Mutations in a minibinder against Mycoplasma ribosomal protein uL29

The target was large ribosomal subunit protein uL29 from Mycoplasma.

Target sequence: MIKDLRGYETQEVKNMIIKLKAKLLENRFKLVQGELTNTAIFKETRRTIAQLLTILRERNEKLTAKDWQHYKEISDKKE

Starting 70-residue minibinder: DSDDEEKEEMIRTIESLIEFVKKQGGNEALYDFLKKLLEFAKNADEDKYDEIKENIADVKDVIRDIYFNQ

Structure prediction before any mutation:
């Protein structure tokens, strides 16, 4: 995981949060279905999200609805 | 019995989320996810309920971000 997250521009930070939340949701469902056995990724993903949210707050920035427009692209690519 | 009511509550919650997303339109990936979760919940045994509830909480968080943080 990337630990020097403060080097990313604010828009990159926002995009990373959205991507990680989308992956968290999809990976949770895989766990429910029995398709995923490694649960360590949930803790690491939540930690990274919390760090990125802290960076946004330090910059006095918030996620907006415009930021979430990329969610459909991320879901379609399944990365 | 109380397990049947718990299952029915989970189902009603997921159905409410599906109807909300359906009314909003334009988010096919989220709608598809909720439909899959609904079918899984309908067929799930009680040992899956806690994980299903966590998945419901996760999807509510995404829905809140998409529709209520505008």
């Amino acid at each position: 995981m990337i630990k020097d997250l403060r080097g990313y521009e604010t828009q990159e930070v926002k995009n990373m949060i959205i991507k990680l939340k989308a992956k968290l949701l999809e990976n949770r469902f895989k766990l429910v279905q029995g398709e995923l056995t490694n649960t360590a990724i949930f803790k690491e993903t939540r930690r990274t999200i919390a760090q990125l949210l802290t960076i946004l707050r330090e910059r006095n920035e918030k996620l907006t609805a415009k930021d979430w427009q990329h969610y459909k692209e991320i879901s379609d690519k399944k990365e | 019995d109380s397990d049947d009511e718990e299952k029915e509550e989970m189902i009603r919650t997921i159905e409410s989320l599906i109807e909300f997303v359906k009314k909003q339109g334009g988010n096919e990936a989220l709608y598809d996810f909720l439909k899959k979760l609904l079918e899984f919940a309908k067929n799930a045994d009680e040992d899956k309920y806690d994980e299903i509830k966590e998945n419901i909480a996760d999807v509510k968080d995404v829905i809140r971000d998409i529709y209520f943080n505008q």

All structures and binding effects described here were predicted, not measured.

Trial 1. Lys36Leu/Val62Tyr/Asp65Trp was made in the starting binder, the first template. Lys36 had touched target Phe29, Val62 and Asp65 had touched target Trp68, and Asp65 had formed a salt bridge with target Lys21. Computed binding went down. No reliable pose emerged, but the lost charge pair or crowding by the new aromatic rings may have contributed.

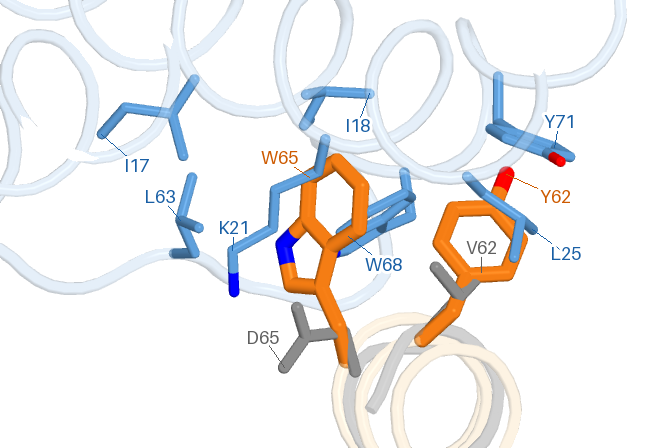
Asp65Trp and Val62Tyr laid onto the template's pose, with old side chains gray, new ones orange and target residues, including Lys21, Leu25 and Trp68, blue. These views use one predicted model apiece and draw its polar contacts as dashes; the description keeps to bonds found in a majority of the models.

Trial 2. Glu54Asp/Asn55Leu/Val59Ile altered binder helix 3, where Glu54 had paired with target Arg28, Asn55 had touched target Arg28, Phe29 and Val32, and Val59 had met target Leu25. The variant ranked about level with the template and was not kept. Asp54, probably too short, had no stable contact; Leu55 retained target Arg28 and Phe29; Ile59 only grazed target Leu25.

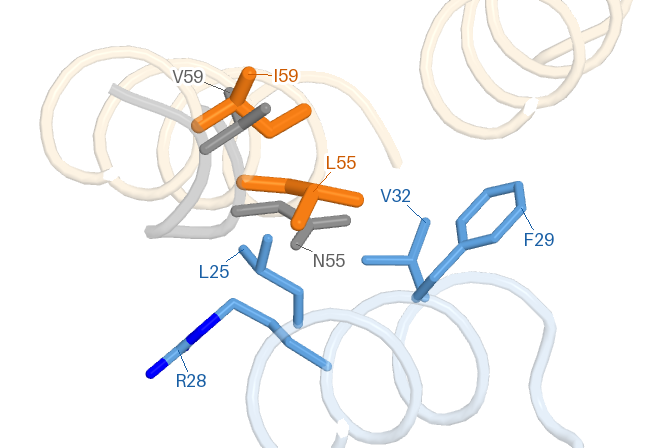
Asn55Leu and Val59Ile with target Leu25, Arg28, Phe29 and Val32.

Trial 3. Phe40Tyr/Ile66Tyr/Gln70Arg replaced residues lying against target Phe29, Val32 and Gln33 (binder Phe40), target Trp68 (Ile66) and target Ala65 (Gln70). It ranked lower. The binder could not be placed reliably; larger, hydroxyl-bearing side chains may have fitted these mostly nonpolar contacts poorly.

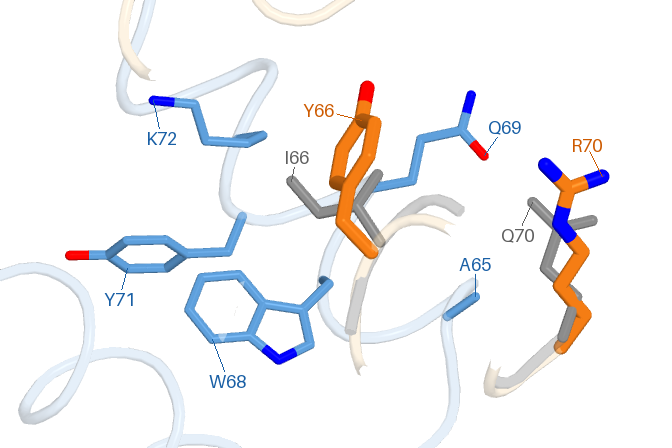
Ile66Tyr and Gln70Arg with target Ala65, Trp68 and Lys72.

Trial 4. Glu54Met/Asp61Gln/Ile66Met changed the binder's salt-bridge partners for target Arg28 and Lys21, along with a contact to target Trp68. Computed binding fell, and the pose was uncertain. Removing acids opposite basic target residues was one plausible cause.

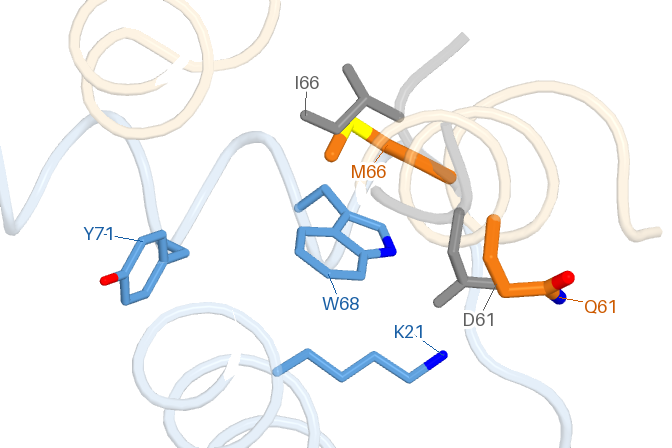
Ile66Met and Asp61Gln with target Lys21, Trp68 and Tyr71.

Trial 5. Before Glu54Gln/Asp65Arg/Asn69Gln, the two acids had paired with target Arg28 and Lys21, and Asn69 had brushed target Leu63 and Thr64. The variant ranked below the template. No dependable pose was obtained, though Arg65 might have repelled the lysine that Asp65 had attracted.

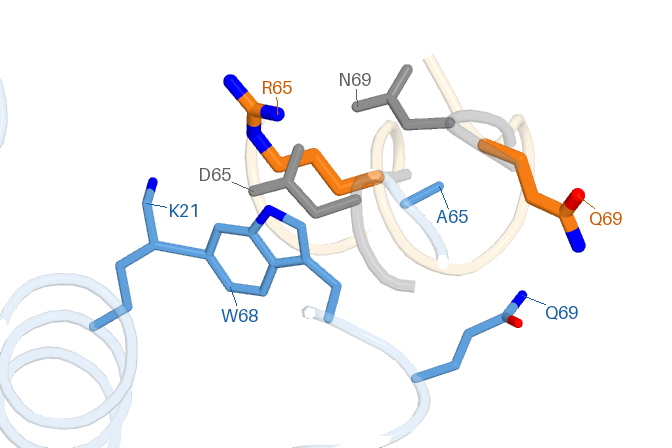
Asp65Arg and Asn69Gln with target Lys21, Ala65 and Trp68.

Trial 6. Asn27Gln/Ala29Asp/Asn55Leu came next. Loop residue Asn27 had grazed target Tyr71, Ala29 in helix 2 had lacked a stable contact, and Asn55 had touched target Arg28, Phe29 and Val32. Computed binding went up, and the variant became the template. Gln27 hydrogen-bonded to the backbone of target Ala65, while Asp29 lay against target Tyr71 and Lys72 and hydrogen-bonded to their backbone. Leu55 met target Leu25, Arg28 and Phe29. Both the polar contacts and the nonpolar leucine may have helped, although the combination containing Leu55 in trial 2 had brought no gain.

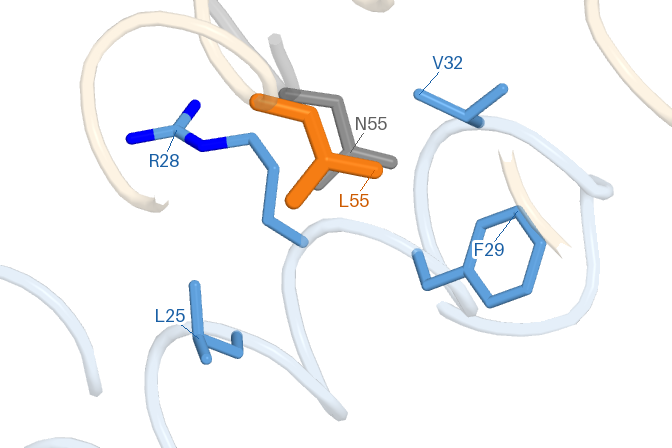
Asn55Leu with target Leu25, Arg28, Phe29 and Val32.

Trial 7. Val62Asp/Asp65Gly/Gln70Leu affected binder contacts with target Leu25 and Trp68 (Val62), target Lys21 and Trp68 (Asp65) and, marginally, target Lys62 (Gln70). Computed binding dropped sharply. The pose was unresolved, but aspartate probably put charge into a hydrophobic contact, while glycine removed a salt bridge and may have weakened helix 3.

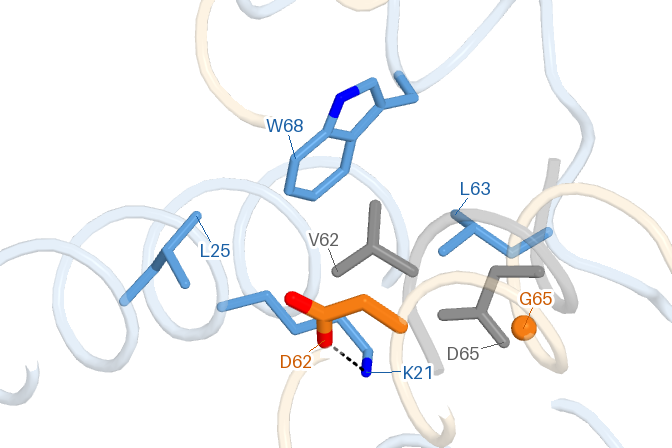
Val62Asp and Asp65Gly with target Lys21, Leu25 and Trp68.

Trial 8. Leu37Tyr/Lys48Leu/Ile66Val changed two residues in light contact with target Phe29 and Val32, respectively, and an isoleucine resting on target Ala65 and Trp68. The design ranked lower. Tyr37 and Leu48 remained marginal, and the smaller Val66 kept only target Trp68. Binder Gln27 and Asp29 also lost hydrogen bonds, suggesting a looser fit around this part of the target.

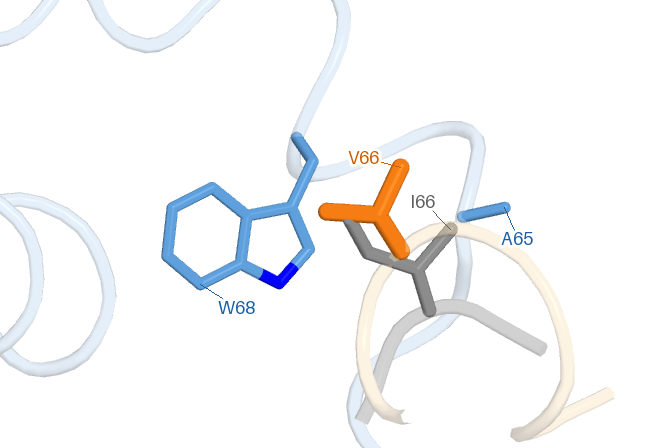
Ile66Val with target Ala65 and Trp68.

Trial 9. Gln27Tyr/Val62Ile/Asp65Trp replaced the glutamine bonded to target Ala65, the valine on target Leu25 and Trp68, and the aspartate paired with target Lys21. Computed binding decreased. In a shifted pose, Trp65 lay against target Ile17, Lys21, Leu53 and Leu63, and Ile62 against target Lys21 and Leu25. Tyr27 had no stable partner, and Asp29 lost hydrogen bonds. The added nonpolar packing apparently did not repay these losses.

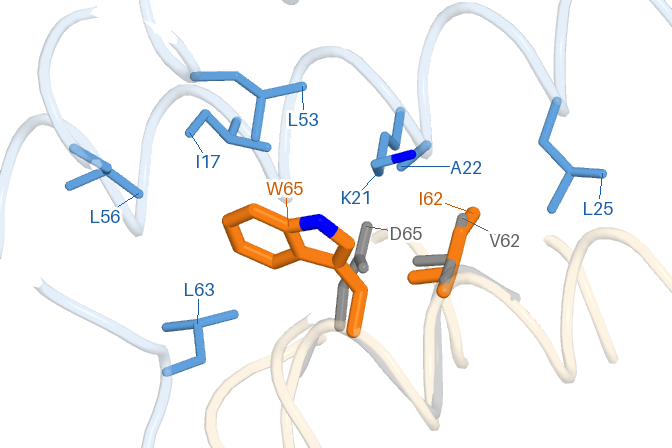
Asp65Trp and Val62Ile with target Ile17, Lys21, Leu25 and Leu63, the old binder laid onto the new pose.

Trial 10. The mutations were Asp29Tyr/Lys36Ala/Asn69His. Asp29 had bonded to target Tyr71 and Lys72, Lys36 had touched target Phe29 near the like-charged target Lys72, and Asn69 had grazed target Lys62 and Leu63. This variant ranked lower. Tyr29 hydrogen-bonded to target Glu26, Ala36 kept target Phe29, and His69 met target Thr64 and Ala65. Losing the bonds to the target backbone may have outweighed any relief of repulsion.

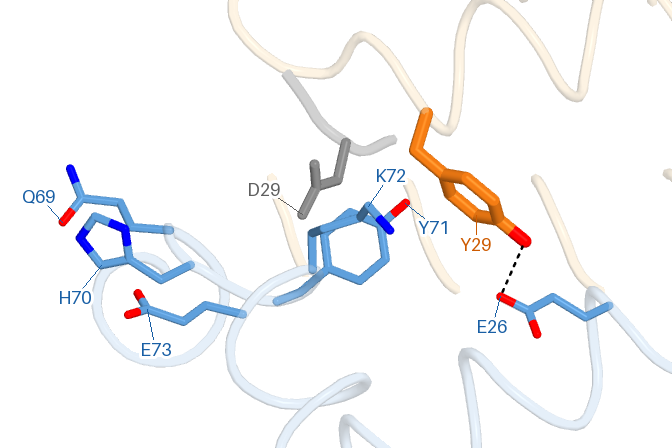
Asp29Tyr with target Glu26, Tyr71 and Lys72.

Trial 11. Asp29Arg/Leu37Val/Asp65Val removed the acid engaging target Tyr71 and Lys72, the leucine brushing target Phe29, and the acid paired with target Lys21. Computed binding went down. Arg29 formed a salt bridge with target Asp76, Val37 met target Phe29, and Val65 touched target Lys21 and Leu63. The new charge pair seemingly could not replace the old one together with the hydrogen bonds lost at binder positions 27 and 29.

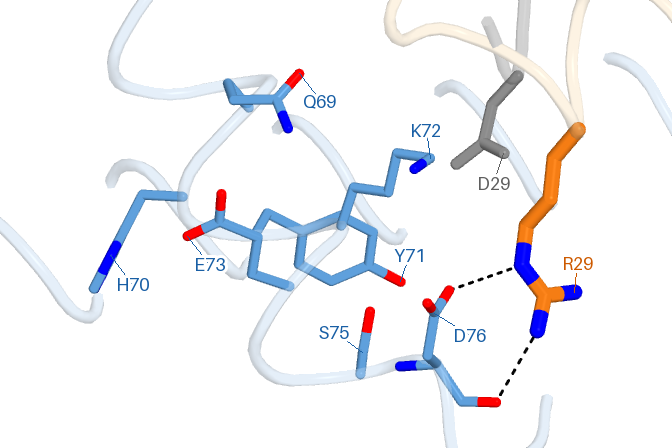
Asp29Arg with target Tyr71, Lys72 and Asp76.

Trial 12. Phe33Tyr/Val62Trp/Ile66Asn changed hydrophobic residues that together had covered target Leu25, Phe29, Ala65 and Trp68. The result ranked far lower, with no trustworthy pose. Added polarity at binder positions 33 and 66, or bulk at 62, could each have disrupted this nonpolar packing.

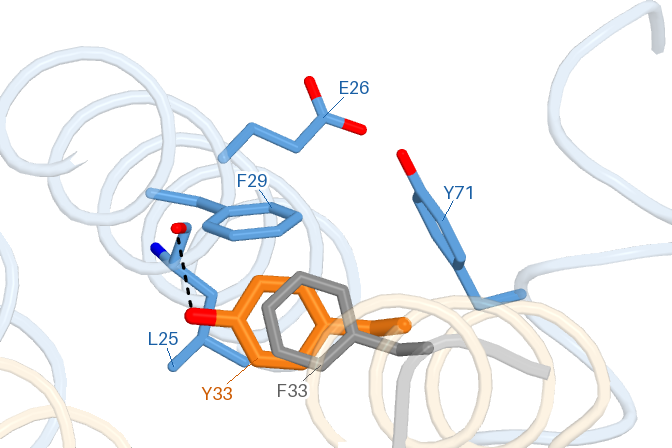
Phe33Tyr with target Leu25, Glu26 and Phe29.

Trial 13. Lys48Phe/Asn69Phe/Gln70Glu involved only glancing contacts: Lys48 with target Val32, Asn69 with target Lys62 and Leu63, and Gln70 with target Lys62. Computed binding fell steeply, and no reliable pose was found. The earlier contacts did not explain so large an effect.

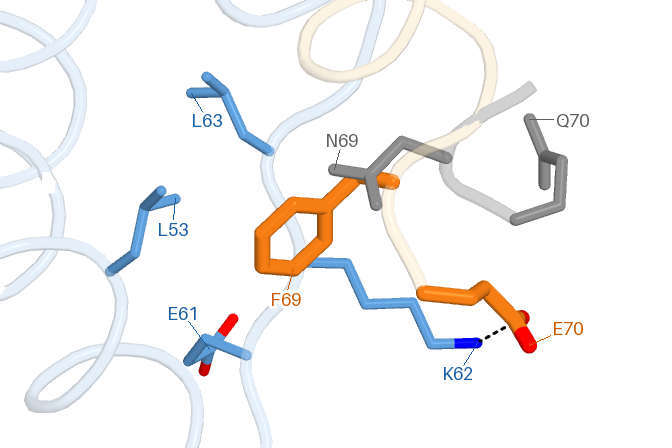
Asn69Phe and Gln70Glu with target Glu61, Lys62 and Leu63.

Trial 14. Asp29Asn/Phe33Arg/Glu54Arg altered binder contacts with target Tyr71 and Lys72 (Asp29), target Leu25 and Phe29 (Phe33), and target Arg28 (Glu54). The variant ranked lower. The pose moved, with Arg33 pairing with target Glu26 and keeping target Phe29, while Asn29 and Arg54 made only faint contacts. Lost hydrogen bonds and reduced packing around target Phe29 were likely costs.

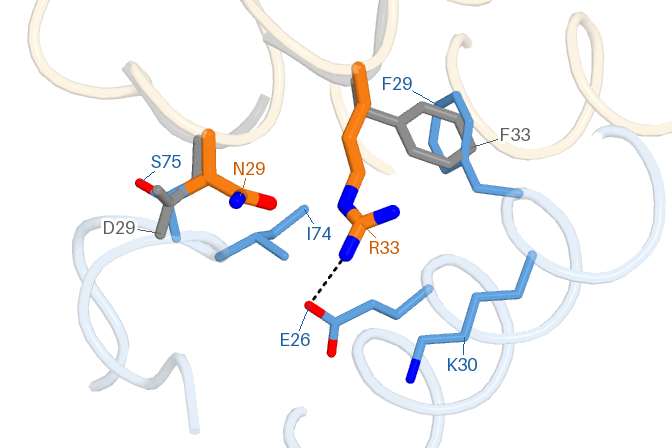
Phe33Arg and Asp29Asn with target Glu26, Phe29 and Lys30, the old binder laid onto the new pose.

Trial 15. In Asp1Ser/Lys23Glu/Val59Ile, neither terminal Asp1 nor Lys23 in helix 1 had held a target contact, and Val59 had grazed target Leu25. Computed binding rose, and all three mutations entered the template. Ser1 and Glu23 still lacked partners and Ile59 remained marginal, although binder Leu37 now rested on target Phe29. These contacts did not clearly explain the gain.

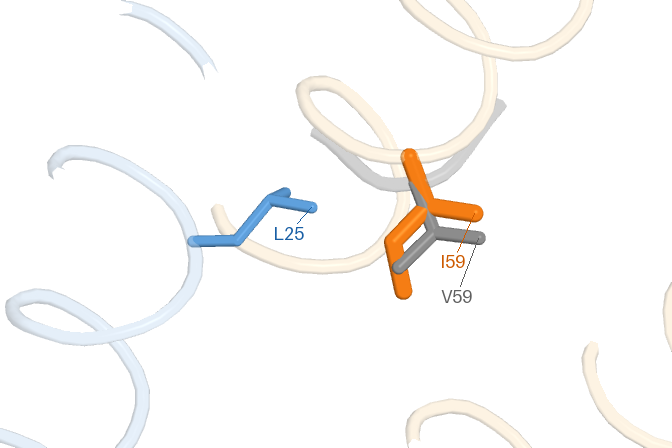
Val59Ile with target Leu25.

Trial 16. Gln27Trp/Phe40Val/Glu54Thr replaced the glutamine bonded to target Ala65, the phenylalanine on target Phe29, Val32 and Gln33, and the glutamate against target Arg28. The design ranked higher and was kept. Trp27 lay against target Trp68 and Lys72, Val40 retained target Phe29, and Thr54 retained target Arg28. Binder Asp58 and Ile59 gained packing against target Leu24 and Leu25, respectively, whereas Asp29 left target Tyr71 and sat near the like-charged target Asp76. The indole packing and closer seating of helix 3 may have outweighed the losses.

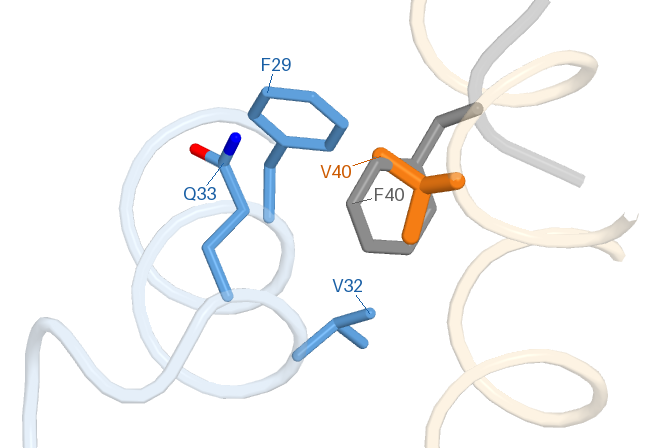
Phe40Val with target Phe29, Val32 and Gln33.

The best design carried the mutations of trials 6, 15 and 16. It ranked far higher than the start, and its interface was predicted with confidence.

Final sequence: SSDDEEKEEMIRTIESLIEFVKEQGGWEDLYDFLKKLLEVAKNADEDKYDEIKTLIADIKDVIRDIYFNQ

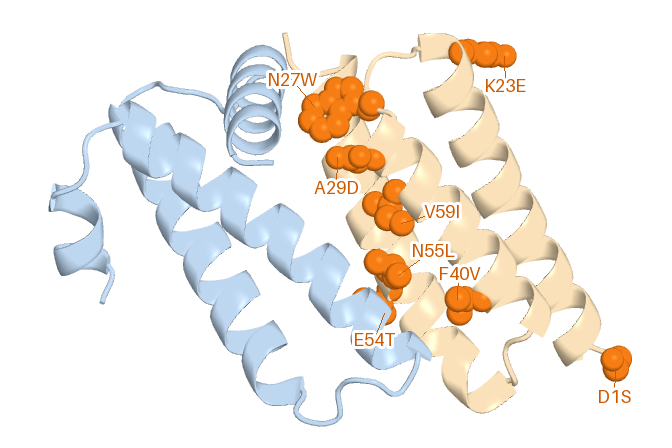
The final complex, with the target pale blue, the binder pale orange and side chains differing from the start as orange spheres.

Overall, the predictions favored a hydrophobic binder face with acids at its edge. Binder Phe33, Leu37, Val40, Leu55 and Ile59 covered target Leu25 and Phe29, Ile52 met target Val32, and Trp27, Val62 and Ile66 contacted target Trp68. Salt bridges joined binder Asp61 and Asp65 to target Lys21, Glu51 to target Arg28, and Asp58 to target Arg46. Binder Asn69 made a backbone hydrogen bond with target Ala65, and positions 40 and 54 accepted smaller side chains.

Because mutations were always combined, single-position preferences remained inferences. The predictions favored keeping Phe33, aliphatic Val62 and Ile66, and an acid at binder position 65. Every variant replacing Asp29 also ranked lower, although its final contacts did not show a benefit. Combinations that put polar groups into the hydrophobic face, large aromatics at binder positions 62 or 65, or arginine in place of interface acids were disfavored.